Interviewer: The target is a protein from the Terrabacteria group containing a molybdenum cofactor oxidoreductase dimerisation domain, possibly shown here as that domain alone.

Its sequence is: MQREINPRDPRDVSGGVALTGVPLNAVIAEPRPGQVVPAGSVRVRGWAMGSAGRPLKAVEVSPTGGAEWIAARISAEETGWSWVLWEATLQLARGCHTLAVRATDVGGEVQPAEVSATWNVKGYNNNAWHRVTLRAE

The starting binder, a 70-residue minibinder, is: LSLAIIESMYGYLLNRTGNLSIEEKRFMYRKLKKEEAKMDLSGFSLEDQRKGRQAIRRVIDRLEADIAAQ

Folding the sequences together gives this model.
Amino acid sequence: MQREINPRDPRDVSGGVALTGVPLNAVIAEPRPGQVVPAGSVRVRGWAMGSAGRPLKAVEVSPTGGAEWIAARISAEETGWSWVLWEATLQLARGCHTLAVRATDVGGEVQPAEVSATWNVKGYNNNAWHRVTLRAE
Amino acid sequence: LSLAIIESMYGYLLNRTGNLSIEEKRFMYRKLKKEEAKMDLSGFSLEDQRKGRQAIRRVIDRLEADIAAQ
């Protein structure tokens, strides 16, 4: 017999419901993977979600796959209590770029650059930085 | 809010349904049913409205099937 801690257990007096199967995550939705964009100022947009509905402290975007980061602007628009929209403007020279995004929650948890390489079934616990490759022309 | 963001987020949730306990699935099911009822896509084209509602509906349907299989 197995007994697990259940966020919806009546004995949980915190009042919150944790979605432990949905970790802290941020995703680039635009531009799309492989998209060709005009070089120069490129608008990047997406969403981010805290684990268990925790508020986010920051979302950062990298034009260099994680070597350098800039702050994204978090908008107040929501579809529920656990996610936000963000945007950033990057300066991209002509060529191929790997963009990355990461979120930090109010508790200080930051998305990792990599998840364990030893075992990762269908991205089961994969909340590594989301990366998008695109080309600027 | 754009269709790309809607599809991205609900696609992500769809991929995560297998990671959820049954109690988490029930919670997410109830939450998404409320979100679907409140979803306002009136500023989108008719085609994009259908795609946006379909994105959240796919997650709801998967959760419903998984809950029923318990």

Where do they meet?

Designer: The binder's first two helices lie across target strands bearing A29, E30, W47 and M49, and neighbouring loops bearing L19, G21, W81, W83 and Y124. All the structures and binding effects we discuss are computed, not measured. Each variant is compared with its parent, the best design so far.

Interviewer: Take F to Y at position 27, in the binder's second helix. The phenylalanine rests against target V17, L19 and W81.

Designer: The replacement is predicted to stabilize the complex and is kept. Tyrosine contacts target S14 and L19. It preserves the ring while adding a hydroxyl, which may suit this partly polar loop.

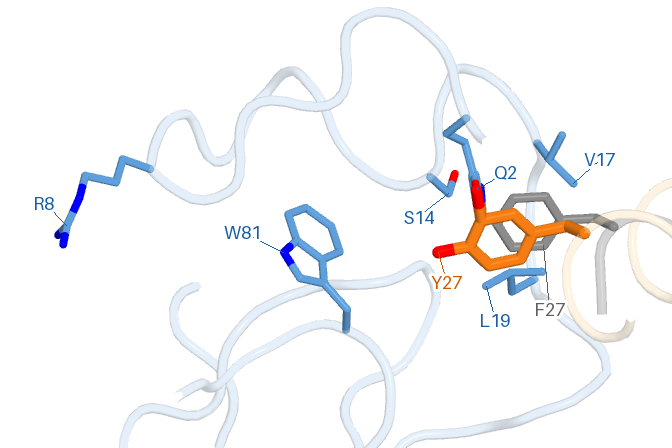
F to Y at position 27 near target S14, V17, L19 and W81, with the old side chain gray, the new one orange and target residues blue. Only one of the repeated predictions is pictured each time, with dashes for its possible hydrogen bonds; the discussion ignores those that don't recur across predictions.

Interviewer: What about Y to S at position 12, in the first helix? The tyrosine lies against target N25 and W47.

Designer: The predicted effect is negative. Serine retains W47 but loses N25, and binder R16 loses its hydrogen bond to the target's G21 backbone. Serine is probably too small to cover this surface.

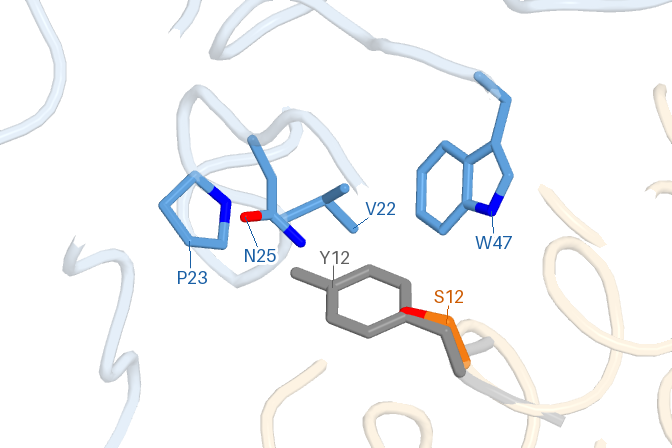
Y to S at position 12, with target N25 and W47.

Interviewer: And Y to E at position 10? That first-helix tyrosine only grazes target W83.

Designer: This variant is less likely to bind, by the model. Glutamate finds no lasting partner and the binder shifts. Binder E7 gains a salt bridge with target R32, but contacts with target L19 and G21 are lost. The tyrosine may help position the binder despite touching so little.

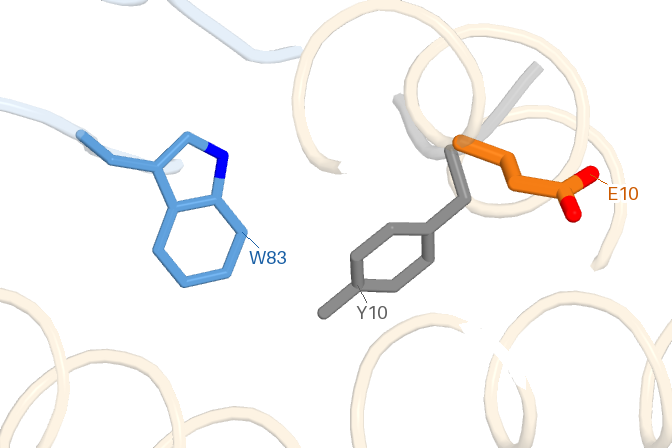
Y to E at position 10, with target W83.

Interviewer: Suppose the tyrosine against target N25 and W47 changes another way: Y to H at position 12.

Designer: That is predicted to destabilize the complex. Like serine, histidine keeps W47 and loses N25, so reaching both seems to take a larger ring.

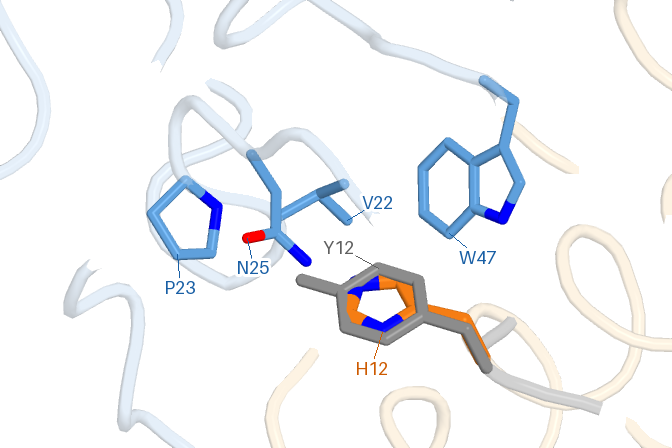
Y to H at position 12, with target N25 and W47.

Interviewer: How about E to N at position 35, in the second helix? The glutamate hydrogen-bonds to target S82.

Designer: The prediction is essentially unchanged, and the parent stays. Asparagine gives up that bond and merely brushes target T79 and W83, so glutamate apparently contributes little here.

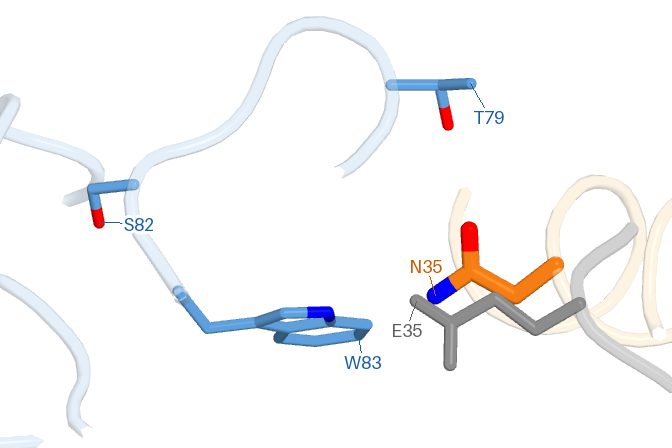
E to N at position 35, with target T79, S82 and W83.

Interviewer: Now take S to Q at position 2 with E to M at position 35. The serine, in the binder's opening loop, hydrogen-bonds to target E30, and the glutamate to S82.

Designer: Together they have a negative predicted effect. Glutamine makes no stable contact, while methionine trades the S82 bond for contact with W83. Since asparagine lost that bond harmlessly, I suspect position 2, but the pair cannot settle it.

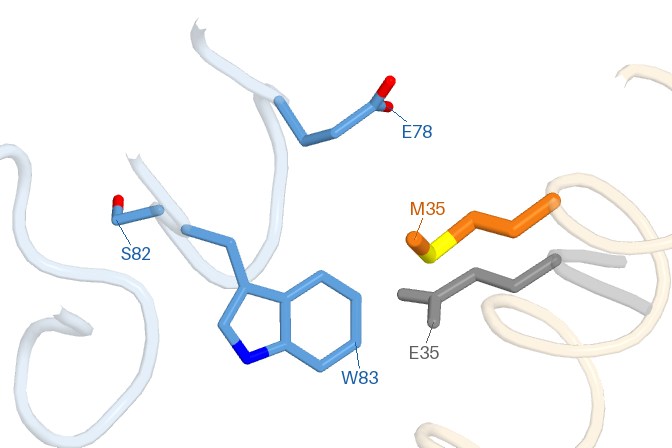
E to M at position 35, with target E78, S82 and W83.

Interviewer: What happens with L to I at position 20? This leucine, in the loop between the binder's first two helices, sits against target G21.

Designer: Binding becomes less likely, by the model. Isoleucine still touches G21, so the contacts don't explain it. Its branching near the backbone might suit the loop poorly.

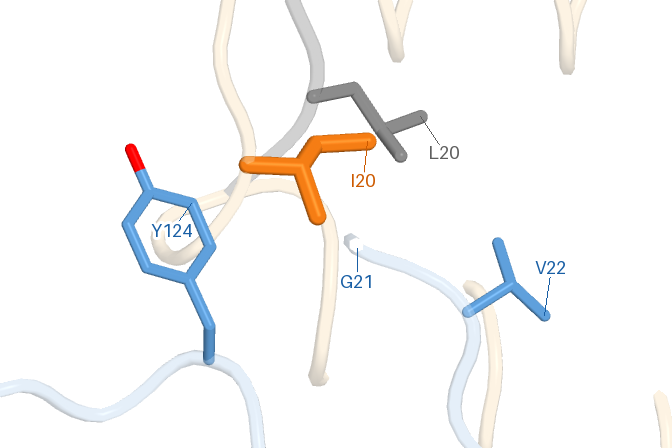
L to I at position 20, with target G21, V22 and Y124.

Interviewer: And L to P at position 20, replacing that same leucine against G21?

Designer: Proline is predicted to destabilize the complex. It hardly reaches G21, and its ring restricts the backbone, which may change the loop's shape.

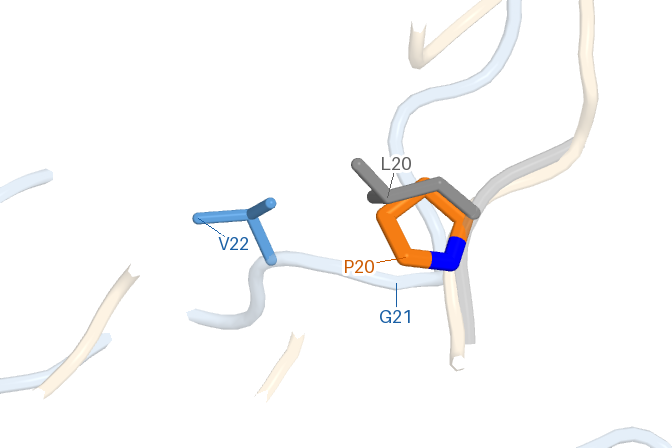
L to P at position 20, with target G21 and V22.

Interviewer: Consider E to P at position 24, early in the second helix. The glutamate contacts target A18 and L19, and hydrogen-bonds to T20 and the backbone of T20 and G21.

Designer: The predicted effect is negative. Proline holds none of those contacts. A carboxylate can accept hydrogen bonds from a loop's exposed amides, and losing that anchor is the likely cost.

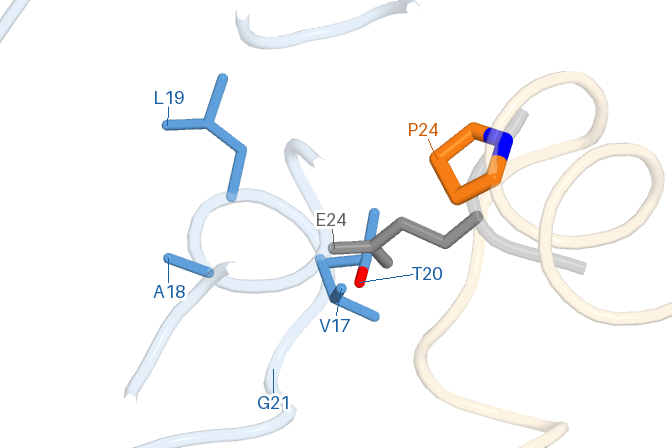
E to P at position 24, with target A18, L19, T20 and G21.

Interviewer: What about N to Y at position 19 with E to K at position 35? The asparagine, ending the first helix, skims target G21, Y124 and N125. The glutamate bonds to S82.

Designer: The pair is predicted to stabilize the complex, and both carry forward. Y19 settles against target Y124. K35 keeps a bond to S82, lies along W83 and forms a salt bridge with E78, while binder Y12 gains target M49. Aromatic contact and complementary charge could each help, but neither replacement can be credited alone.

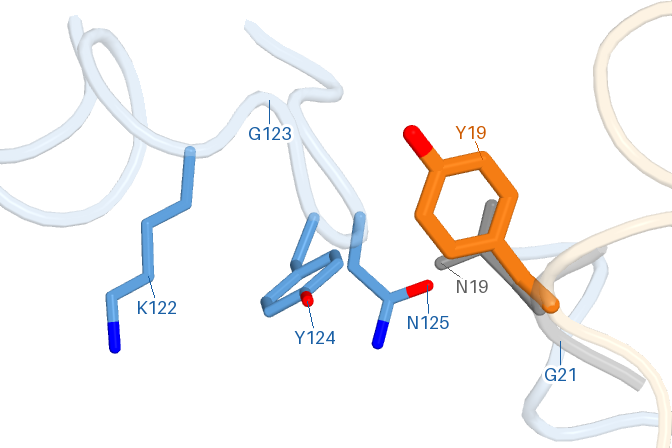
N to Y at position 19, with target G21, Y124 and N125.

Interviewer: Then I to V at position 5 with Y to K at position 10, both in the first helix? In this parent, the isoleucine touches target A29 and R45, and the tyrosine rests on W83.

Designer: That variant is far less likely to bind, by the model. Valine keeps its neighbours and adds G46, but lysine has no steady partner. The binder shifts, losing the K35 salt bridge, Y12's contact with target M49 and Y27's with W81. Glutamate at position 10 also moved the binder, which suggests the tyrosine matters, though valine may share the blame.

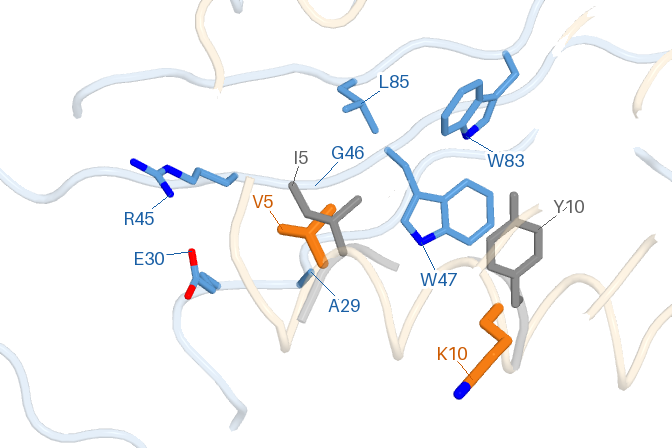
I to V at position 5 and Y to K at position 10, with target A29, R45, G46 and W83.

Interviewer: How does K to R at position 31 fare? This second-helix lysine forms a salt bridge with target E78, bonds to the T79 and W81 backbone, and leans on W81.

Designer: The predicted effect is neutral, so lysine stays. Arginine retains only the contact with W81. Perhaps a long, positive side chain beside that ring matters more than the particular polar bonds.

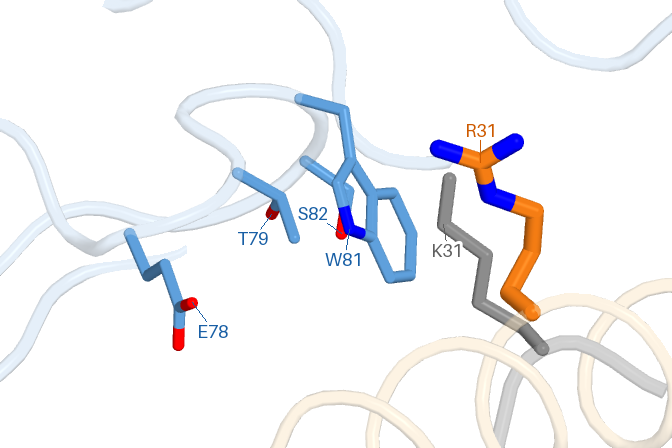
K to R at position 31, with target E78, T79 and W81.

Interviewer: And S to H at position 2, where the serine bonds to target E30?

Designer: It is predicted to destabilize the complex. Histidine contacts target R45 instead. Like glutamine, it loses the E30 bond, suggesting that a small hydroxyl fits best here.

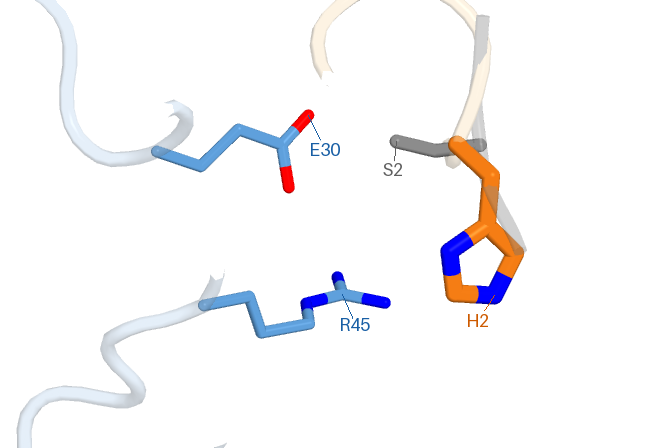
S to H at position 2, with target E30 and R45.

Interviewer: What of E to D at position 7? That first-helix glutamate has only a glancing contact with target R32.

Designer: The model sees no real difference, and the parent stands. Aspartate has no persistent contact, though binder R16 gains a bond to the target's G123 backbone. Position 7 seems peripheral.

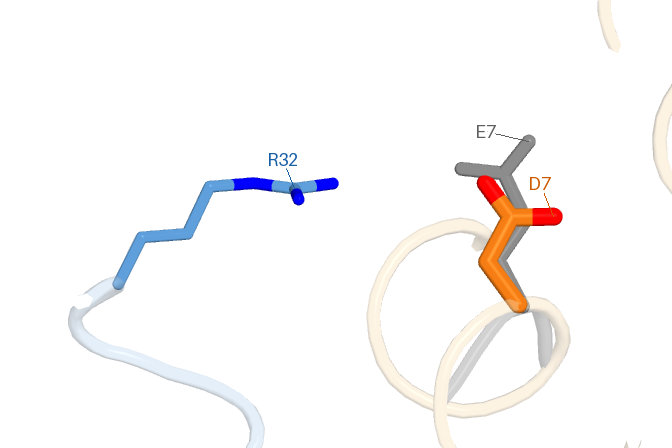
E to D at position 7, with target R32.

Interviewer: Take M to I at position 9, in the first helix. The methionine nestles among target W47, M49 and W83.

Designer: The predicted effect is positive, and isoleucine is kept. It holds W47 and W83 but loses M49, while binder E24 gains target V17. A stiffer hydrophobic side chain may fit better between the tryptophans, though the contacts alone don't show why.

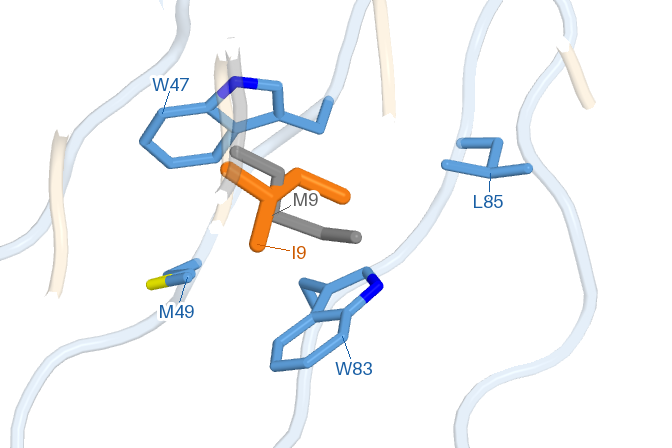
M to I at position 9, with target W47, M49 and W83.

Interviewer: And L to W at position 20, the leucine beside target G21?

Designer: By the model, this variant is less likely to bind. Tryptophan keeps the G21 contact and even hydrogen-bonds to its backbone, so contacts don't account for the result. With isoleucine and proline also disfavored, leucine's particular shape may matter.

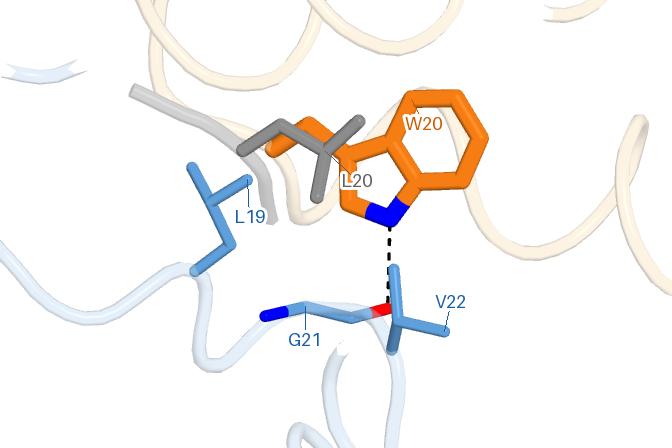
L to W at position 20, with target L19, G21 and V22.

Interviewer: Which design comes out best overall?

Designer: The one carrying I9, Y19, Y27 and K35. It has a confidently modelled interface and is predicted to be far more likely to bind than the start.

Its sequence is: LSLAIIESIYGYLLNRTGYLSIEEKRYMYRKLKKKEAKMDLSGFSLEDQRKGRQAIRRVIDRLEADIAAQ

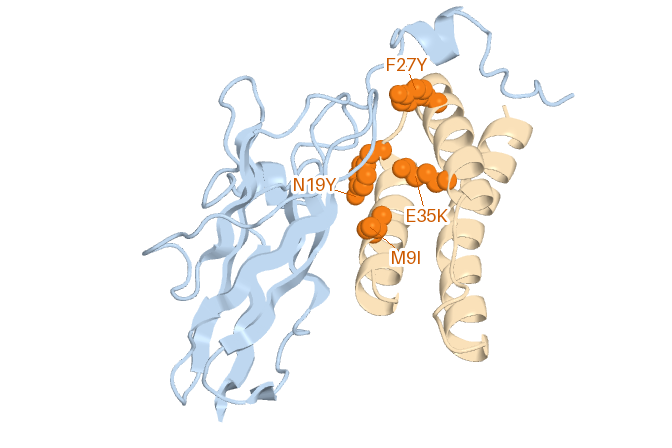
The final complex, with the target pale blue, the binder pale orange and side chains that differ from the start as orange spheres.

Interviewer: So what does this target want from a binder?

Designer: The predictions favor hydrophobic and aromatic side chains over its tryptophans: binder I9 against W47 and W83, Y10 against W83, Y12 spanning N25, W47 and M49, and Y27 beside L19 and W81. Around these, they favor serine at position 2 for target E30, leucine at 20 for G21, and glutamate at 24 for the T20 loop. Y19 against target Y124 and K35 near E78 are favored as a pair. Position 31 accepts lysine or arginine, and position 7 either acidic residue.

They argue against larger residues at position 2, charge at 10, smaller residues at 12, proline at 24, and isoleucine, proline or tryptophan at 20.